The target was a CPCC family cysteine-rich protein from Pseudomonadota.

Target sequence: MTAIDLNPTLMPCPCCGRRTITELGSYEICPVCRWEDDPVQSEDPDFSGGANELSLHLARIRWGSNSPGEA

Starting antibody Fv, numbered sequentially along each chain: VH: QVQLVQSGAEVKKPGASVKVSCKAFGYTFTYYDIHWVRQAPGQGLEWVGWIVPDLGLTNYAQKFQGRVTMTRDTSISTAYMELSRLRSDDTAVYYCARERGVNIPIDIWGQGTMVTVSS VL: DIQMTQSPSSVSASVGDRVTIACRASESIYSLLNWYQQRPGKAPQLLIYAASNLESGVPSRFSGSGSGTDFTLTINSLQPEDFATYYCQQGVGLTFTFGGGTKLEIK

Here is the predicted structure of the unmutated complex.
Amino acid sequence: MTAIDLNPTLMPCPCCGRRTITELGSYEICPVCRWEDDPVQSEDPDFSGGANELSLHLARIRWGSNSPGEA
Amino acid sequence: QVQLVQSGAEVKKPGASVKVSCKAFGYTFTYYDIHWVRQAPGQGLEWVGWIVPDLGLTNYAQKFQGRVTMTRDTSISTAYMELSRLRSDDTAVYYCARERGVNIPIDIWGQGTMVTVSS
Amino acid sequence: DIQMTQSPSSVSASVGDRVTIACRASESIYSLLNWYQQRPGKAPQLLIYAASNLESGVPSRFSGSGSGTDFTLTINSLQPEDFATYYCQQGVGLTFTFGGGTKLEIK
């Protein structure tokens, strides 16, 4: 059958939470939400003008997602 | 240089379907989402939905759920919108538009495709 | 869905005037509010994104302000090419909503 549940090697995108990132903090672009994984913006979610024009906080609001791992 | 070029005007009868195409030029098609927005004659803008070209994921306005299908062919950098069971109040110009990045609004619009639904 | 209300629905003004257009959201959209200009017979064009950021190539006489639910587009020293319809648009969540538009006509 499927082994997908047993091998989740990808990391959650900081913006949309989909498992699309191979290495966090390496400026990889999420194919779902287009967030570029800028470690400065991940560390400071209110920082705008990094790799992404909007801050991580606003990008999450745009995408209707909560922070990864929270309710 | 960067542009979206849409298919030509369509005239349809009630109950038919229409499929509008939108070809991207001057940028990497799979990097940006494509939105569809319509405008009835003399009226405002109405969002129809979007497609994530790389993954084929879609999200439709509730009003169009069940009647609209958005697809793409990444090999020719083209997005499609198909609207079924047409009625006279679907008469509008249909625009495709590119969303710049995860959080930036629609920045590039196609020229529009007039779809006329009449008996 | 979030309702977007624009006012006024139309305004008449003269070249050189200062014009202010308002947009109100039914619930907070933070700063995720965009403004578009549409000339007759043309596709819309982006003017301002995220409430107050001027798109590249847009004249500095355009400005945007606001956050939460109340937003304003201001045109200082109106020019002949500014006679158009203006739309606000919210982008919170997985859907977009446009305001009803404000038609700016020559007096």

All structures and outcomes described here were predicted by a model, and none was verified by experiment.

The first mutant carried heavy-chain Y31N, in CDR-H1. The starting antibody could not be placed reliably on the target, so Tyr31 had no known partners. The mutant ranked about the same, and the starting design remained the current lead. Its placement was still uncertain, leaving no structural basis for comparing the amide with the aromatic ring.

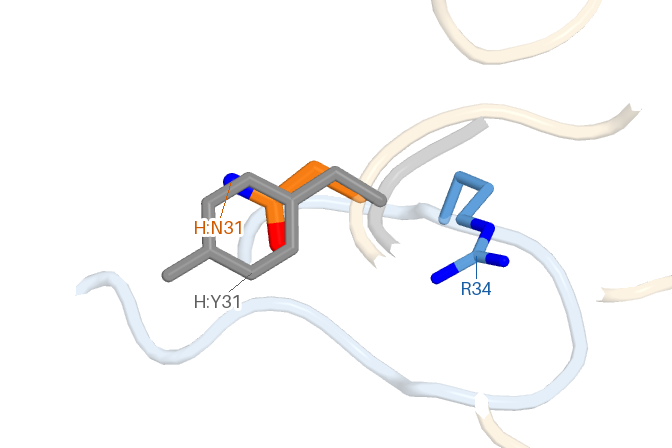
Heavy-chain Y31N beside target Arg34, with the old side chain in gray, the new one in orange and the target in blue. Dashes in these pictures mark polar contacts in a single prediction; the text counts only contacts that most of the models share.

Light-chain Y30L replaced a CDR-L1 tyrosine whose contacts were likewise unknown. This mutant underperformed in silico and was set aside. Leucine kept some hydrophobic bulk without the ring or hydroxyl, but no dependable complex emerged to explain the loss.

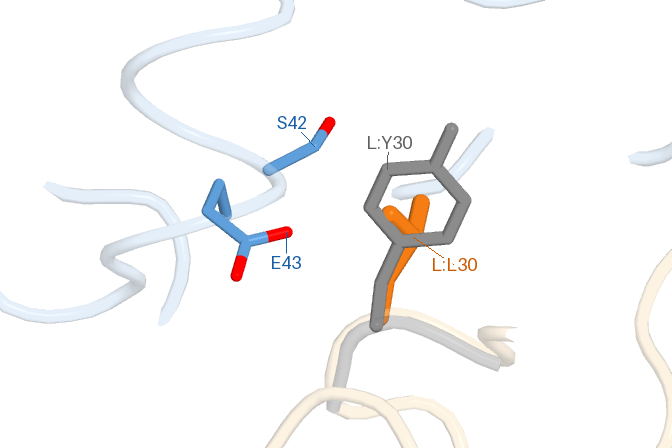
Light-chain Y30L with target Ser42 and Glu43, the previous antibody overlaid on the mutant's pose.

Heavy-chain R100Y changed an arginine in CDR-H3, again with no partners that could be assigned. The mutant ranked better and became the current lead. The antibody now had a well-defined position, with Tyr100 lying against target Arg34. An aromatic ring can pack along an arginine side chain, whereas the original positive charge may have been repelled there.

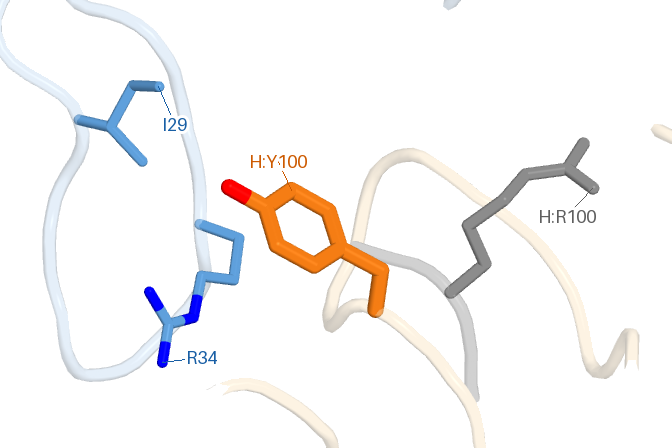
Heavy-chain R100Y with target Ile29 and Arg34, the previous antibody overlaid on the mutant's pose.

Light-chain V92L lengthened a CDR-L3 side chain that rested against target Ile61, in a helix. It ranked worse, so valine stayed. The complex became uncertain again, and no contacts could be trusted for leucine. Its shape, branching farther from the backbone, may have suited this spot poorly.

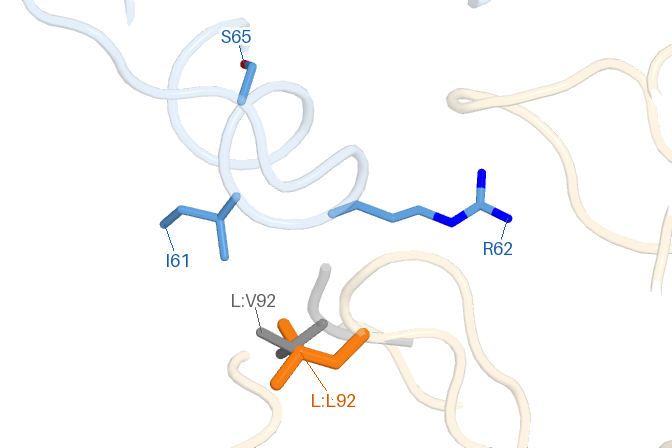
Light-chain V92L with target Ile61, Arg62 and Ser65.

Heavy-chain Y31D returned to CDR-H1, where the backbone of Tyr31 now formed a hydrogen bond with target Arg34. The ranking hardly moved, and the edit was not kept. Aspartate did form a salt bridge with Arg34, but such a pair may only repay the cost of pulling water away from both charges.

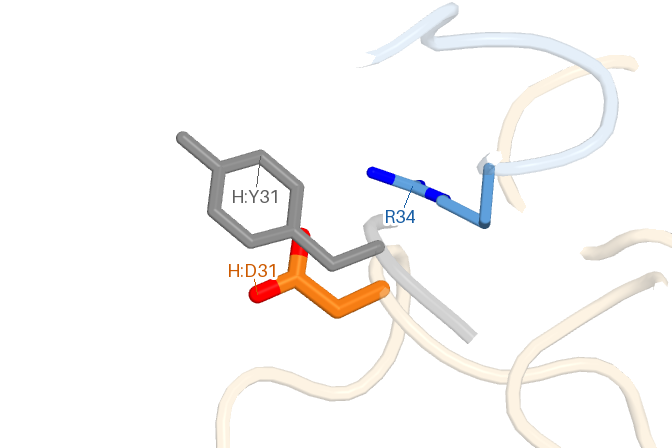
Heavy-chain Y31D beside target Arg34.

Light-chain L94R altered a CDR-L3 leucine that touched target Trp63 and shared a backbone-to-backbone hydrogen bond with target Arg62. The mutant outperformed the current lead in silico and took its place. Arginine preserved both interactions, although heavy-chain Trp50 lost contact with Trp63, and light-chain Leu32 with target Leu54 and Leu58. A positive group near a tryptophan ring can be favorable, but the contacts alone did not explain the gain.

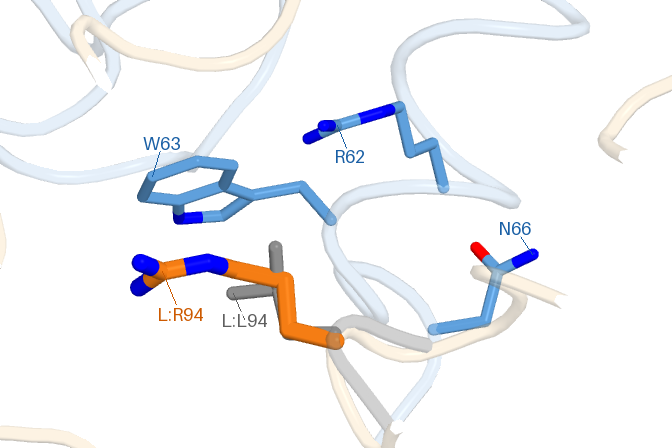
Light-chain L94R with target Arg62, Trp63 and Asn66.

Light-chain V92I added a carbon to the valine against target Ile61. The result was essentially a tie, and valine was retained. Isoleucine made the same contact. Since valine and isoleucine both branch at the beta carbon and leucine does not, shape probably mattered more here than size.

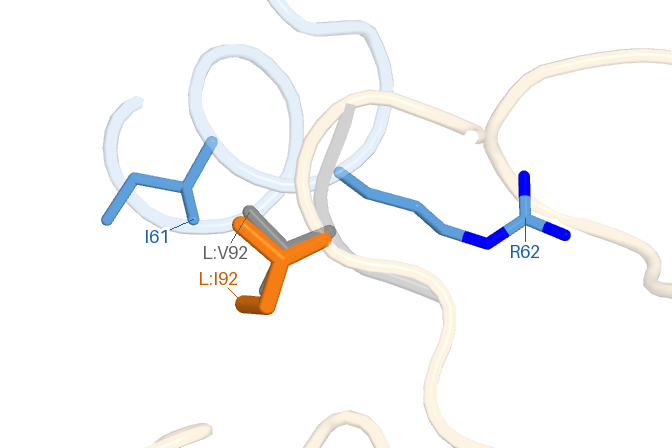
Light-chain V92I with target Ile61 and Arg62.

Light-chain F96E put an acid in place of a CDR-L3 phenylalanine that had no consistent contact with the target. The edit was expected to help and was carried forward. Glu96 formed a salt bridge with target Arg62, which also gained a hydrogen bond from the light-chain Gly91 backbone and packing from light-chain Arg94. Meanwhile, the backbones of heavy-chain Gly101 and Val102 gave up their hydrogen bonds to Arg62. The complementary charge seems to have drawn this arginine toward the light chain in a worthwhile exchange.

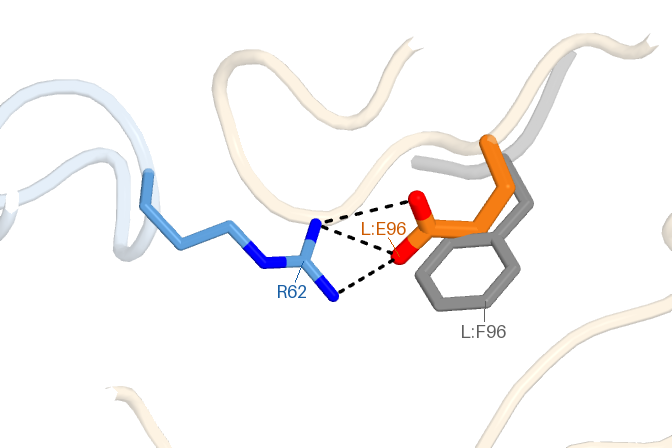
Light-chain F96E beside target Arg62.

Light-chain G93V gave a side chain to a CDR-L3 glycine whose backbone was hydrogen-bonded to those of target Ile61 and Arg62. This mutant ranked far worse and was dropped. The hydrogen bonds survived, and valine added contact with target Gly64. Elsewhere, light-chain Leu32 regained target Leu54, while heavy-chain Val102 recovered its bond to Arg62 but lost target Trp35. These shifts did not account for so large a fall; a branched residue may have strained a loop conformation that glycine adopts easily.

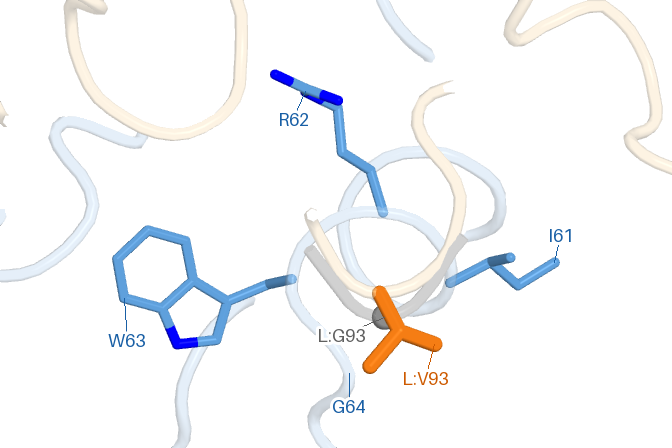
Light-chain G93V with target Ile61, Arg62, Trp63 and Gly64.

Heavy-chain V102G changed a CDR-H3 valine that sat among target Cys15, Trp35, Ala59, Arg62 and Trp63, with a main-chain hydrogen bond to the backbone of target Cys33. The edit was expected to hurt, and valine stayed. Glycine offered only a backbone hydrogen bond to Arg62. The likely cost was leaving a largely hydrophobic pocket empty and losing the link to Cys33.

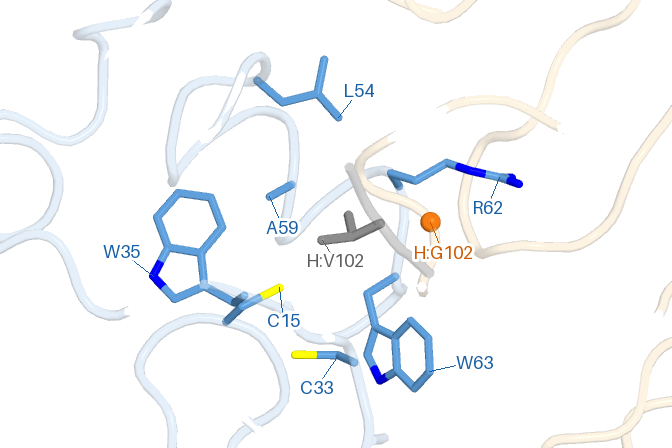
Heavy-chain V102G with target Cys15, Cys33, Trp35, Ala59, Arg62 and Trp63.

Heavy-chain P105R replaced a CDR-H3 proline that had no lasting partner on the target. The mutant ranked better and became the current lead. Arg105 only grazed target Glu53, but new packing appeared between heavy-chain Leu57 and target Trp63, heavy-chain Ile104 and target Arg62, and light-chain Leu32 and target Leu58. Heavy-chain Val102 and Asn103 lost their contacts with target Trp35 and Asn52, respectively. Removing proline may have let the loop settle differently, perhaps aided by attraction to Glu53, though this mutant could not separate the two effects.

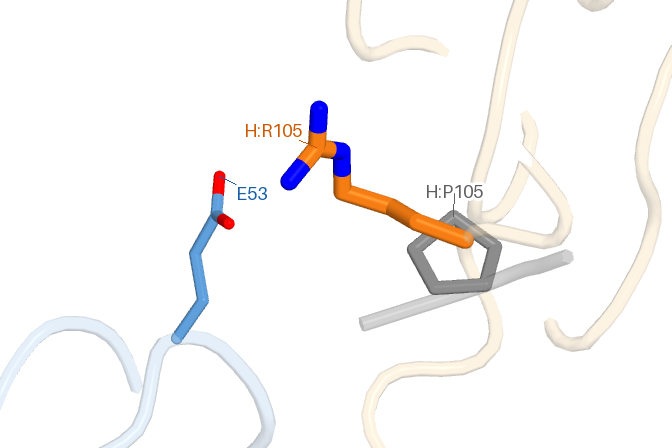
Heavy-chain P105R beside target Glu53.

Heavy-chain G101Y introduced a ring at a CDR-H3 glycine that just brushed target Cys33 and Arg34. It underperformed in silico and was discarded. Tyrosine reached target Cys15, Cys33, Arg62 and Trp63 and hydrogen-bonded to the target backbone at Ala59 and Trp63. However, neighboring heavy-chain Val102 lost its backbone bond to Cys33 and its packing against Arg62. The ring apparently competed for a site that valine already served well.

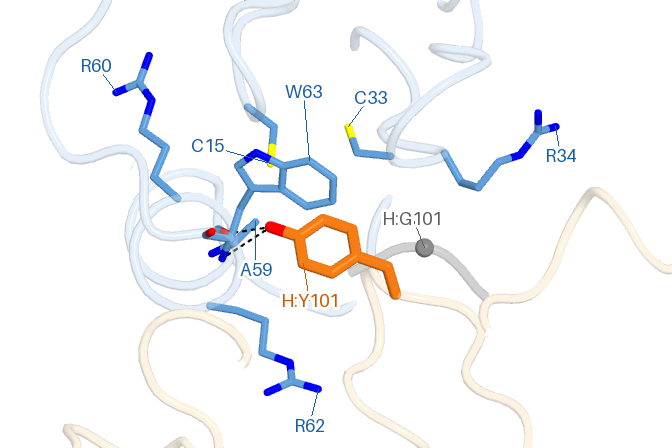
Heavy-chain G101Y with target Cys15, Cys33, Arg34, Ala59, Arg62 and Trp63.

Heavy-chain V102I enlarged that valine, which in the current lead touched target Cys15, Arg62 and Trp63 and bonded to the Cys33 backbone. The mutant ranked level, so the current lead was unchanged. Isoleucine kept the hydrogen bond and nestled against target Cys33, Ala59, Arg62 and Trp63. Together with the glycine result, this suggested that the pocket favored a branched hydrophobic side chain but gained nothing from an extra carbon.

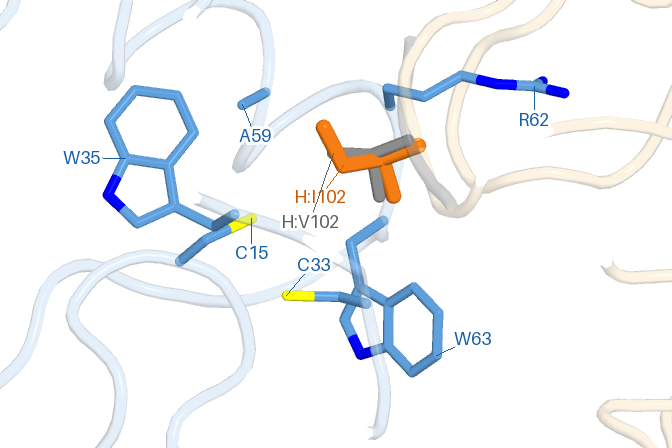
Heavy-chain V102I with target Cys15, Cys33, Trp35, Ala59, Arg62 and Trp63.

Light-chain Y30G removed the CDR-L1 ring that now lay across target Leu58 and Ile61. The edit was predicted to be about neutral and was not adopted. Glycine made no persistent contact, and heavy-chain Leu57 slipped away from target Trp63. The ring's packing therefore seemed dispensable in this design. Leucine had ranked worse here in the starting antibody, a difference that may reflect either its shape or the other edits made since.

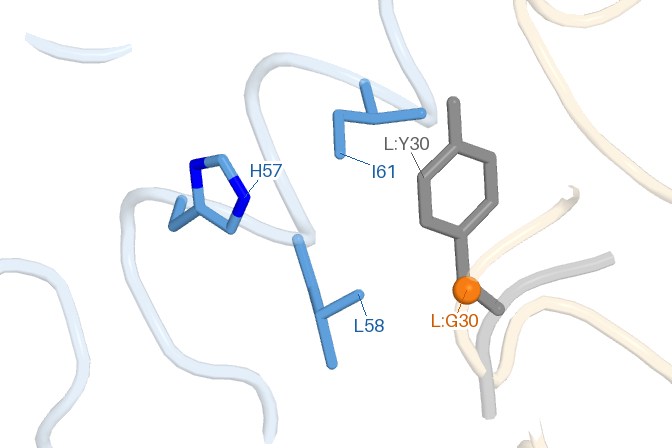
Light-chain Y30G with target His57, Leu58 and Ile61.

Light-chain Y49H changed a framework tyrosine that leaned against target Glu53 and hydrogen-bonded to it. The two designs ranked alike, and tyrosine was kept. Histidine reproduced both interactions, suggesting that either polar ring could serve this glutamate.

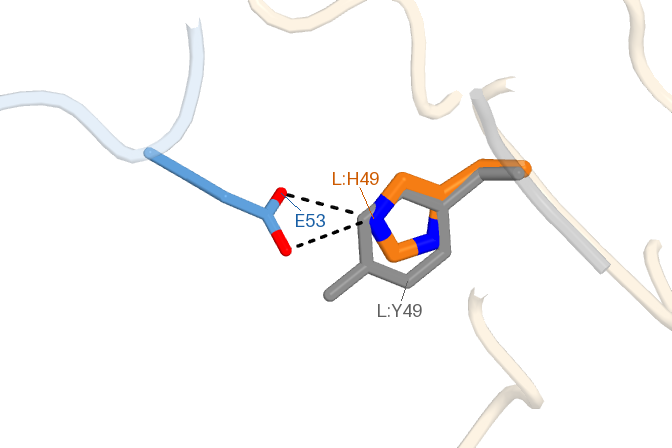
Light-chain Y49H beside target Glu53.

Light-chain G91I replaced the CDR-L3 glycine whose backbone hydrogen-bonded to the target's Arg62. The mutant underperformed by a wide margin in silico and was rejected. Isoleucine kept that bond and pressed against Arg62 itself, but heavy-chain Val102 and light-chain Arg94 both lost their packing there. The added bulk probably disturbed the close fit around the target arginine, and the loop may also have needed glycine's flexibility.

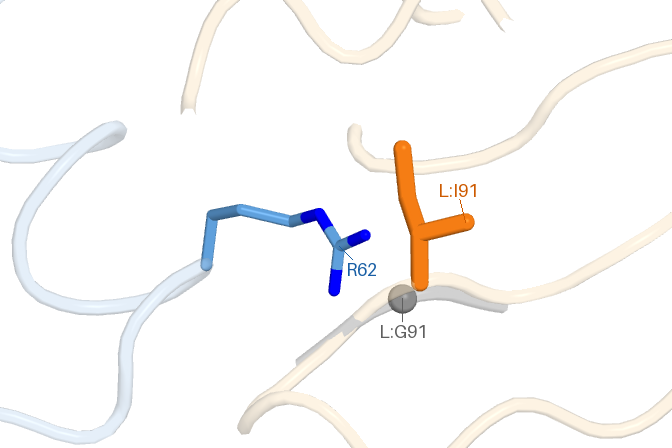
Light-chain G91I beside target Arg62.

Heavy-chain Y100F removed the hydroxyl from the CDR-H3 tyrosine resting on target Arg34. It made no clear difference to the ranking, and tyrosine remained. Phenylalanine kept the packing, while Arg34 gained hydrogen bonds from the backbones of heavy-chain Thr30 and Tyr31 and a salt bridge with heavy-chain Asp54. The ring thus appeared to matter more than the hydroxyl, and extra polar contacts to Arg34 again brought no evident benefit.

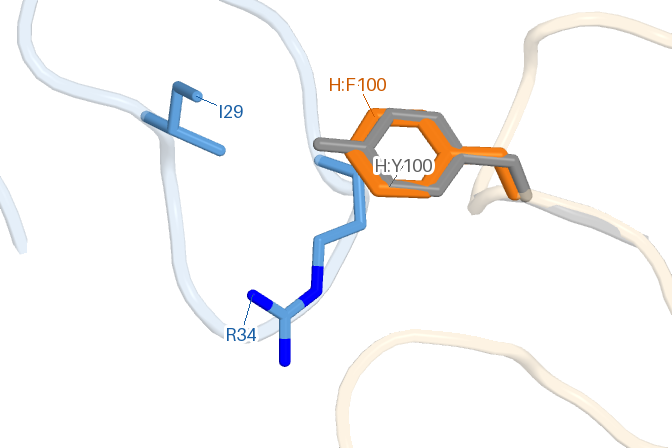
Heavy-chain Y100F with target Ile29 and Arg34.

The best design overall combined heavy-chain R100Y and P105R with light-chain L94R and F96E. It ranked far better than the starting antibody, and its interface was predicted with confidence.

Final sequence: VH: QVQLVQSGAEVKKPGASVKVSCKAFGYTFTYYDIHWVRQAPGQGLEWVGWIVPDLGLTNYAQKFQGRVTMTRDTSISTAYMELSRLRSDDTAVYYCAREYGVNIRIDIWGQGTMVTVSS VL: DIQMTQSPSSVSASVGDRVTIACRASESIYSLLNWYQQRPGKAPQLLIYAASNLESGVPSRFSGSGSGTDFTLTINSLQPEDFATYYCQQGVGRTETFGGGTKLEIK

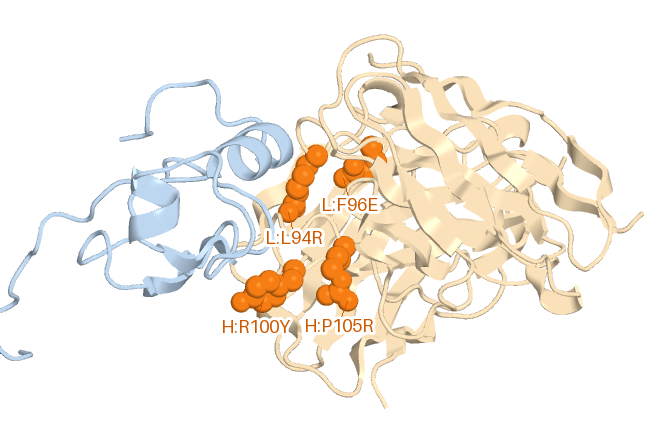
The whole final complex, with the target in pale blue, the antibody in pale orange and the side chains that differ from the start as orange spheres.

The predictions favored an antibody built around the target helix bearing Leu58, Ile61, Arg62 and Trp63. Arg62 was central, forming salt bridges with light-chain Glu96 and heavy-chain Glu99 and hydrogen bonds with the CDR-L3 backbone. In that light-chain loop, the preferred pattern was glycine at 91 and 93, a beta-branched hydrophobic residue at 92 against target Ile61, arginine at 94 against target Trp63, and an acid at 96.

In the heavy chain, the predictions favored an aromatic ring at 100 against target Arg34, glycine at 101, and valine or isoleucine at 102 to fill the pocket by target Trp63 and pair with the target backbone at Cys33. Arginine was preferred to proline at 105, possibly through its effect on the loop. Heavy-chain position 31 was tolerant, and light-chain position 49 accepted either polar ring tried against target Glu53. The changes to avoid, by these predictions, were emptying the pocket at heavy-chain 102, placing leucine at light-chain 92 or, less certainly, 30, and adding bulk at heavy-chain Gly101 or, above all, at light-chain Gly91 and Gly93.